The target is a bacterial CoA-binding domain-containing protein.

Target sequence: MDLKEIMNYKTYVVLGSTDNEEKYAYKIKKTLLENDCLAVGVPKDYQSIDEVPFEIDVLDFCINPKFGLELLKNSTKNIKAAVFQPGAENQDIENILKEKNIPFIKGCLLVGCSLYGKK

Starting nanobody sequence: QVQLQESGGGLVQAGGSLRLSCATSTHLSSIFIMAWFRQAPGKEREFVAVLMLENGATDYANSVKNRFTISRDNAKNTVYLQMNSLKPEDTAVYYCAANLKSAVERGRGGDFNWGQGTQVTVSS

Modelled complex:
Amino acid sequence: MDLKEIMNYKTYVVLGSTDNEEKYAYKIKKTLLENDCLAVGVPKDYQSIDEVPFEIDVLDFCINPKFGLELLKNSTKNIKAAVFQPGAENQDIENILKEKNIPFIKGCLLVGCSLYGKK
Amino acid sequence: QVQLQESGGGLVQAGGSLRLSCATSTHLSSIFIMAWFRQAPGKEREFVAVLMLENGATDYANSVKNRFTISRDNAKNTVYLQMNSLKPEDTAVYYCAANLKSAVERGRGGDFNWGQGTQVTVSS
């Protein structure tokens, strides 16, 4: 699985400070929306992953790894794939993703939108 | 508080079509996400379709993909679910749900407003 395959998905949950214009998570969410994706932020739009009303294709980790781990551990949602932004990686998160058979990559979603976006 | 009213349910033969409507008491510009859910007897409520009002992005449950279409009419403050090629397993009470922008801005996206539901029955 690579960044091109990730960008074929429509629905995204960005874990991070999606309401802070100075943060990478904000730029990712904004760019996904500009590329006709359905994208929401956790914990900023919804307090938890399970509160997201739609089926999640991509879970994007753009948050402190300890907080990202907590959010994932408390979730029962089906997730098709995960992406780590730089600095969000965590071995415990990766172990949980493997146990759940969720494929994951490291990749910049801004680059993904630029190269493969639908706009 | 936003009120949602579903309509358009009924009895239809397999292979037929129905269009459900969800009229809102507010302008659609105040809504972050409109969604359709359904609940068959003895089952949990399940996701059917979603529309993000800001950019028009949509998605569907796999079981209804390519058969159902969510759309909107901003002038009527109404969201629709066009249901084609209906199957007996689509039989359920269909609910619309709205997620207000104001709730999402407060981090309370989980506070949905729900309609009362409309029955769809698909006979073999």

Every structure and binding outcome here is a prediction from a modeled interface, not a measurement.

The first variant, V50I, changed a CDR2 valine that rested against target L38 and F54. It was predicted to bind far more weakly than the starting design, which remained the baseline. I50 touched target P53 and F54, and binder I33 lost its contact with F54, suggesting that an extra methyl group upset a close fit.

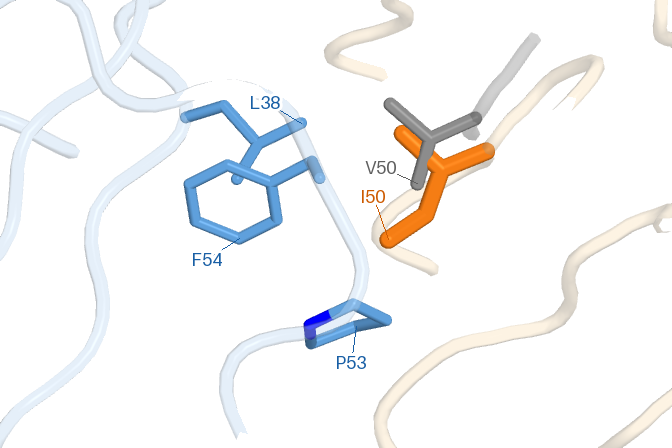
V50I beside target L38, P53 and F54, with the old side chain gray, the new one orange and target residues blue. These views use one predicted model apiece and draw its polar contacts as dashes; the text counts only contacts that most of the models share.

A57F replaced a CDR2 alanine lying against target L38. It came out far behind in the prediction. The variant could not be placed reliably on the target, perhaps because the ring lacked room.

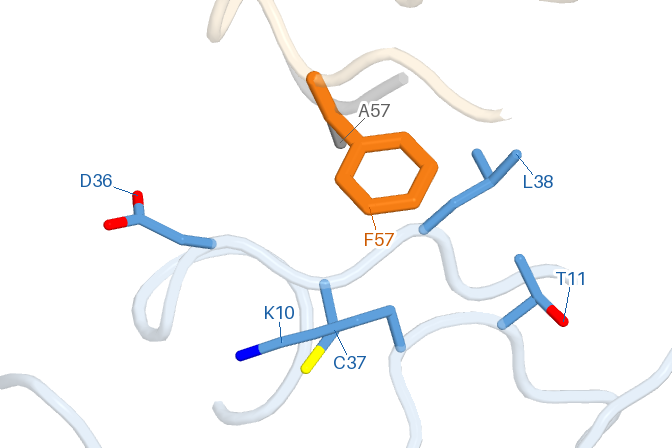
A57F near target K10, D36 and L38.

G109W altered a CDR3 glycine whose backbone hydrogen-bonded to that of target D45. The mutation was expected to hurt badly. No dependable binding arrangement emerged; the loop may need glycine's small size or flexibility to approach so closely.

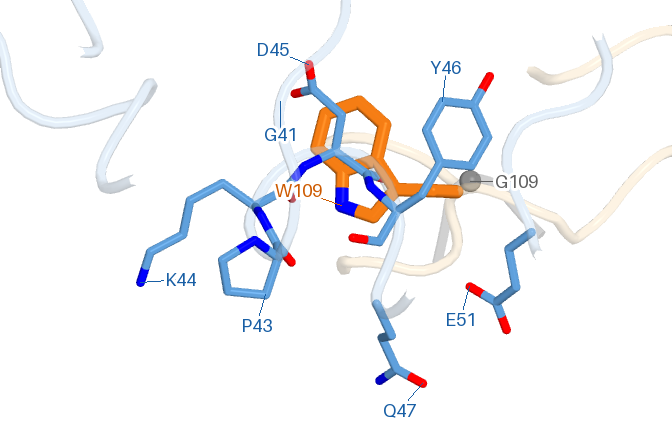
G109W laid onto the earlier pose, near target K44, D45 and Y46.

A103D changed a CDR3 residue with no consistent target contact. It was predicted to strengthen binding and became the baseline. D103 made no lasting contact either, but binder F112 gained packing against target Y46 while binder N99 lost it, hinting at an indirect adjustment of the loop.

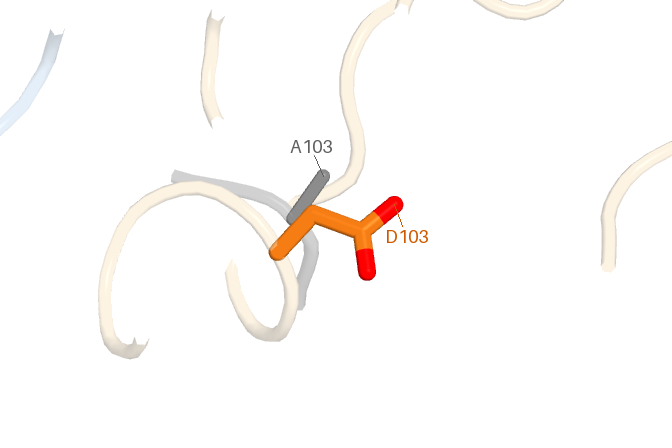
A103D, with no target residue close enough to draw.

E54W+D59I changed two CDR2 residues: E54 grazed target L33, and D59 leaned on target T11. The pair was predicted to weaken binding greatly. The nanobody sat differently, with W54 on target Y24 and I59 on target P86, G107 and C108. The added hydrophobic surface may have favored another patch.

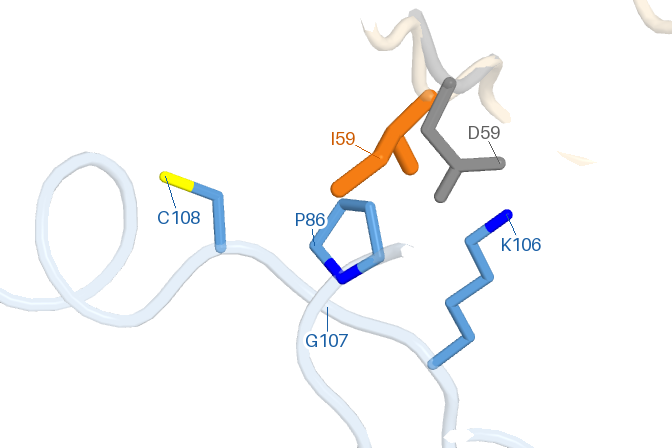
D59I near target P86, G107 and C108, with the old binder laid onto the new pose.

I33L reshaped a CDR1 side chain then touching target P53 and F54. It came out ahead in the prediction and joined A103D in the baseline. Binder L33 kept only the P53 contact, while binder N99 regained packing on target Y46. Moving the branch point away from the backbone may have eased the local fit.

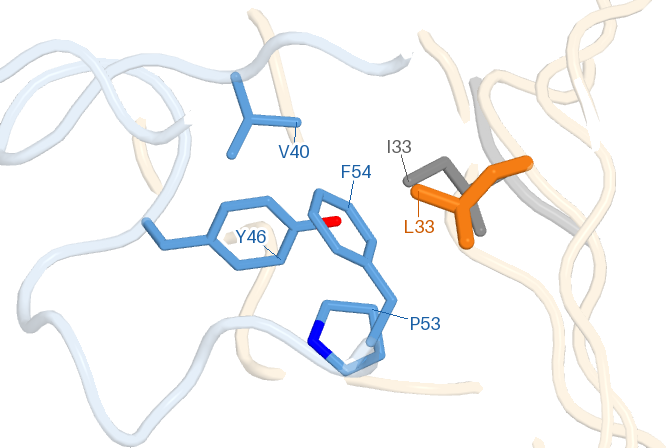
I33L beside target V40, Y46, P53 and F54.

F32I replaced the neighboring CDR1 ring, which lay against target V40. It was predicted to be very harmful. The modeled complex became uncertain, possibly because isoleucine could not reproduce the ring's broad, flat surface.

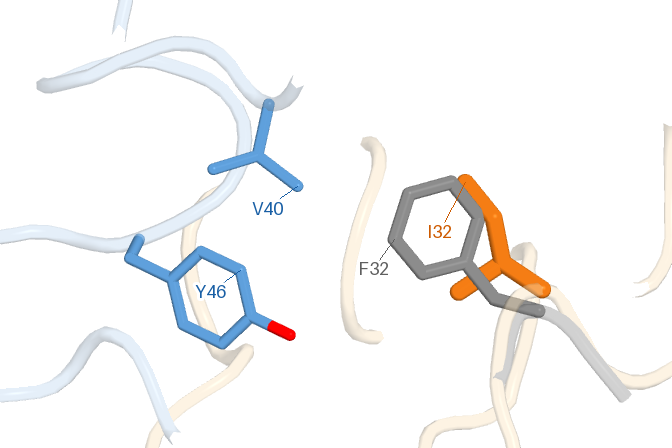
F32I beside target V40 and Y46.

N99G removed a CDR3 side chain that both hydrogen-bonded to and packed against target Y46. The variant was predicted to bind much more weakly. G99 held no stable contact and the nanobody changed position, suggesting that asparagine helped anchor it.

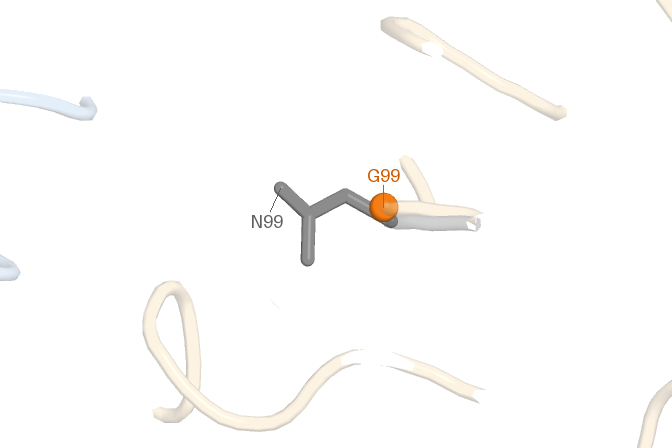
N99G, with the old binder laid onto the new pose and no target residue near enough to draw.

G110T+F112I changed binder G110, which skimmed target Y46 and E51, and binder F112, which sat on target P53. It fell far behind in the prediction. T110 packed against E51, while I112 made no persistent contact. Either crowding at 110 or the reshaping at 112 could have been responsible.

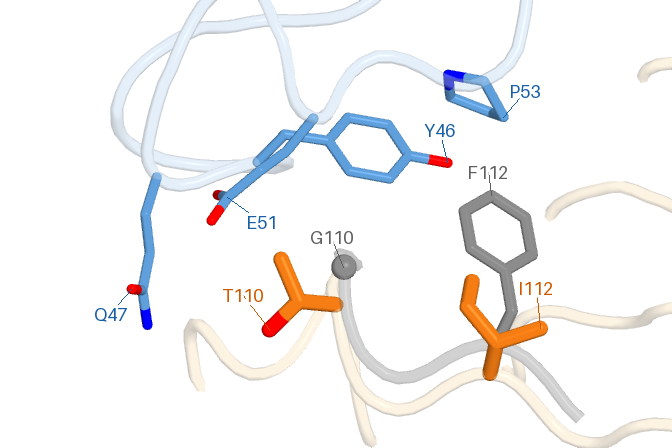
G110T+F112I near target Y46, E51 and P53.

In CDR2, M52Q+N55D replaced a methionine touching target L33 and L38 and an asparagine hydrogen-bonded to the backbone of target L33 and C37. The pair was expected to hurt severely. No clear placement was found. Glutamine is more polar than methionine, and aspartate cannot donate asparagine's hydrogen bonds, so either could have contributed.

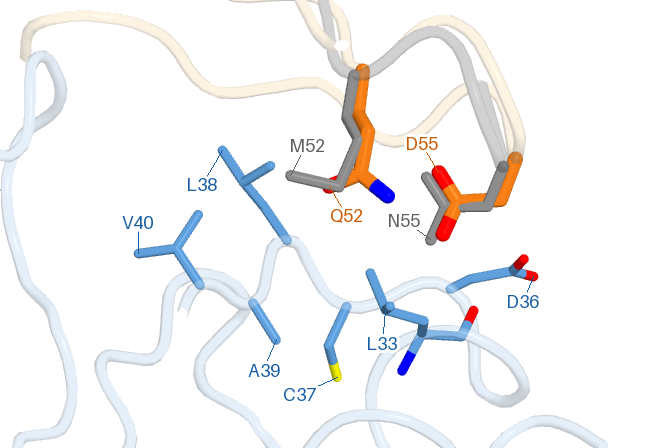
M52Q+N55D near target L33, C37 and L38.

A57S added a hydroxyl to the binder alanine beside target L38. It was predicted to be harmless but no improvement, and was not kept. S57 retained that contact and hydrogen-bonded to the backbone of target D36, while binder L33 reached target F54. The cost of stripping water from the hydroxyl may have offset these gains.

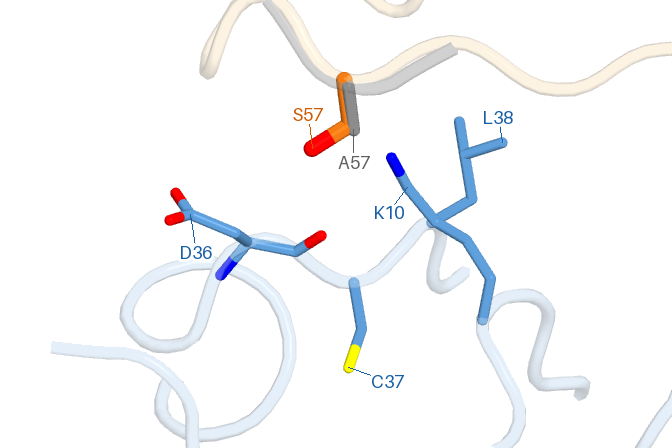
A57S beside target D36, C37 and L38.

G110V enlarged the CDR3 glycine that lightly brushed target Y46 and E51. It was predicted to weaken binding sharply. The variant had no well-defined pose. As with threonine, a branched side chain may have crowded or strained the loop.

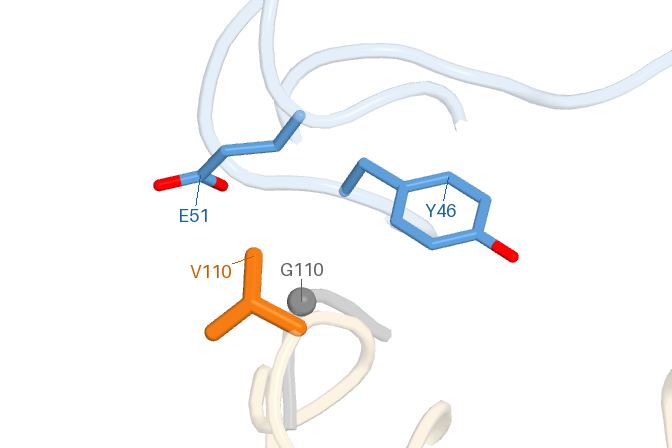
G110V beside target Y46 and E51.

F32L+V104P changed binder residues resting on target V40 and D45, respectively. It came out far behind in the prediction. Its position on the target was unresolved. Loss of the ring would fit the F32I result, although proline could also have distorted CDR3.

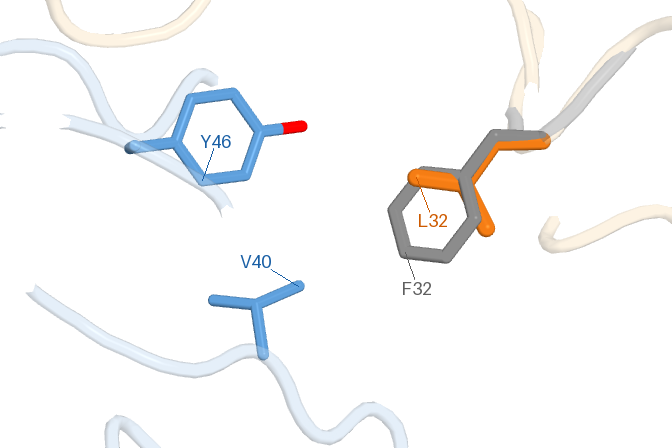
F32L near target V40 and Y46, with the variant laid onto the earlier pose.

N99S+G107D altered the binder asparagine bonded to target Y46 and a CDR3 glycine grazing target K44, D45 and Q47. The pair was predicted to be highly harmful. No trustworthy complex resulted. Serine may have fallen short of Y46, or the new aspartate may have repelled D45.

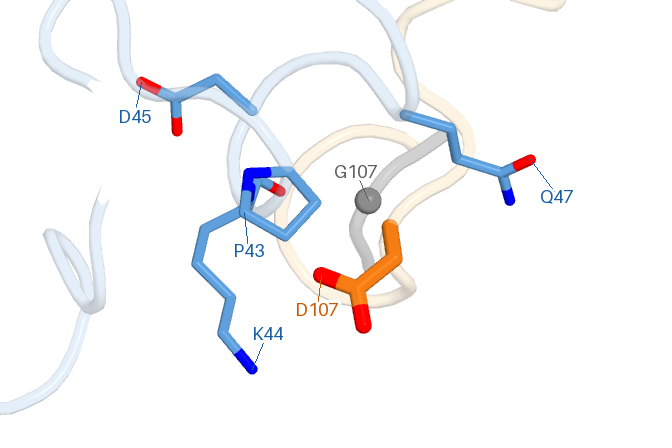
G107D near target K44, D45 and Q47.

D111E+F112Q changed binder D111, which had no regular target contact, and the binder ring on target P53. The variant was predicted to bind more tightly, and both mutations entered the baseline. E111 still lacked a stable contact, Q112 only brushed target E51 and P53, and binder L33 regained target F54. That packing may have helped, but A57S produced it without benefit, so the contacts did not fully explain the gain.

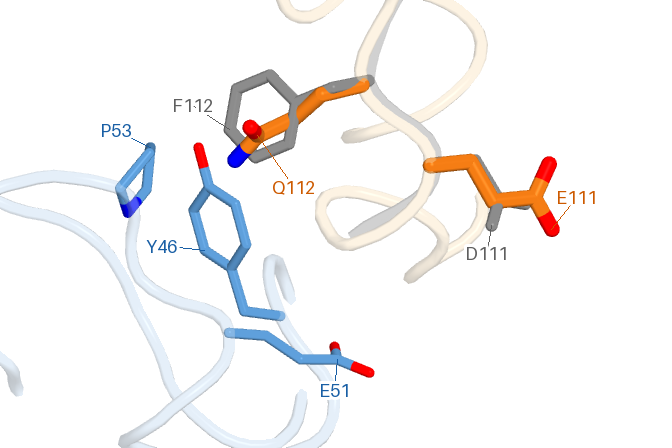
D111E+F112Q near target Y46, E51 and P53.

A57M+V104Q lengthened binder side chains lying against target L38 and D45, respectively. It was expected to hurt greatly. The binding geometry was left in doubt. Crowding at 57 would agree with A57F, though V104Q could have shared the blame.

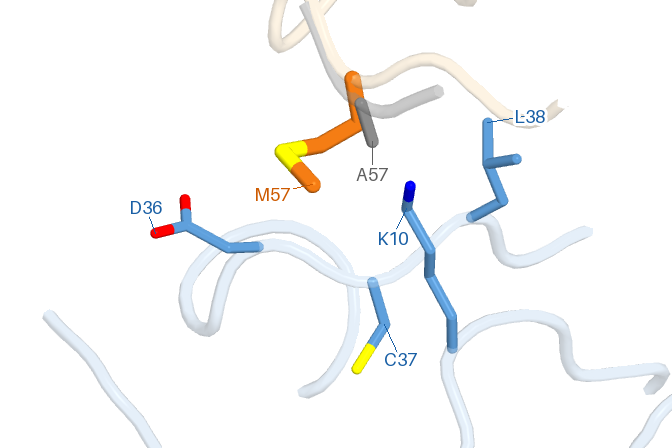
A57M near target K10, D36 and L38.

L33I restored the binder's original isoleucine where leucine now touched target P53 and F54. It was predicted to weaken binding, so leucine stayed. I33 touched the same residues, suggesting that the difference lay in side-chain shape.

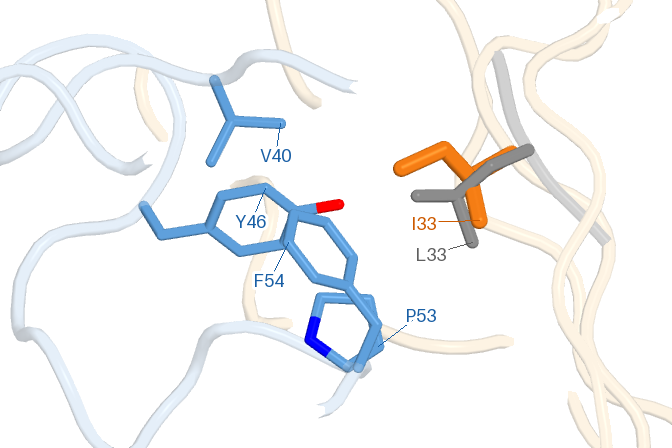
L33I beside target V40, Y46, P53 and F54.

N99Q+V104L added a carbon to each of two CDR3 residues, the asparagine bonded to target Y46 and the valine against target D45. The variant was predicted to bind far more weakly. L104 kept its contact, but Q99 lost the hydrogen bond and scarcely met Y46. A misplaced amide was a plausible cause, though neither mutation was tested alone.

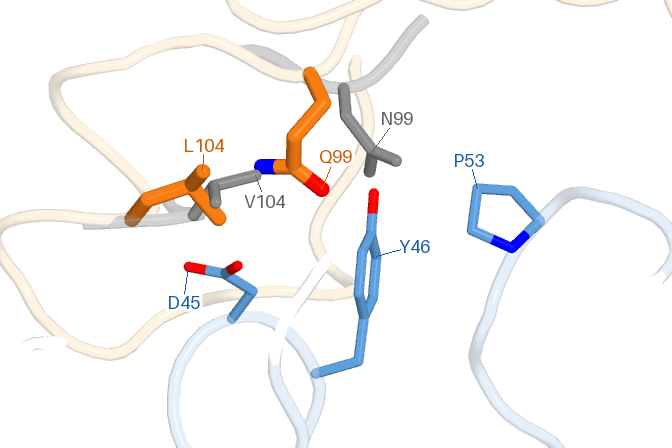
N99Q+V104L near target D45, Y46 and P53.

The best design overall carried I33L+A103D+D111E+F112Q. It came out far ahead of the start in the prediction, with a confidently modeled interface.

Final sequence: QVQLQESGGGLVQAGGSLRLSCATSTHLSSIFLMAWFRQAPGKEREFVAVLMLENGATDYANSVKNRFTISRDNAKNTVYLQMNSLKPEDTAVYYCAANLKSDVERGRGGEQNWGQGTQVTVSS

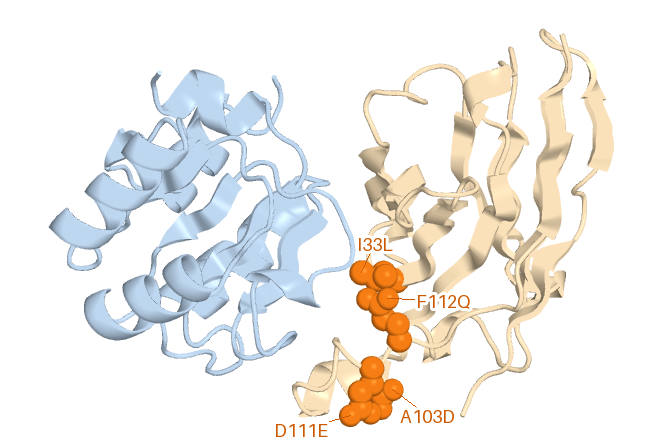
The final complex, with the target pale blue, the binder pale orange and the mutated side chains as orange spheres.

The predictions favored closely fitted hydrophobic side chains over target L38, V40, P53 and F54. The binder supplied an aromatic ring at 32, leucine at 33, valine at 50, methionine at 52 and a small residue at 57, supported by framework F37 and F47. Hydrogen bonds surrounded this patch: binder N99 to target Y46, binder N55 to the backbone of target L33 and C37, and the backbones of binder G109 and T58 to target D45 and K10, respectively. Binder V104 and D59 added packing against target D45 and T11.

Predicted gains came from a subtle shape change at binder position 33 and from acidic or polar residues at the margin of CDR3, with 111 and 112 helping as a pair. The predictions argued against adding bulk at binder positions 50, 109 and 110, placing a large residue at 57, or giving up the F32 ring or the N99 side chain. Mutations at 52, 54, 55, 59, 104 and 107 were also disfavored, but only in pairs, leaving their individual needs less certain.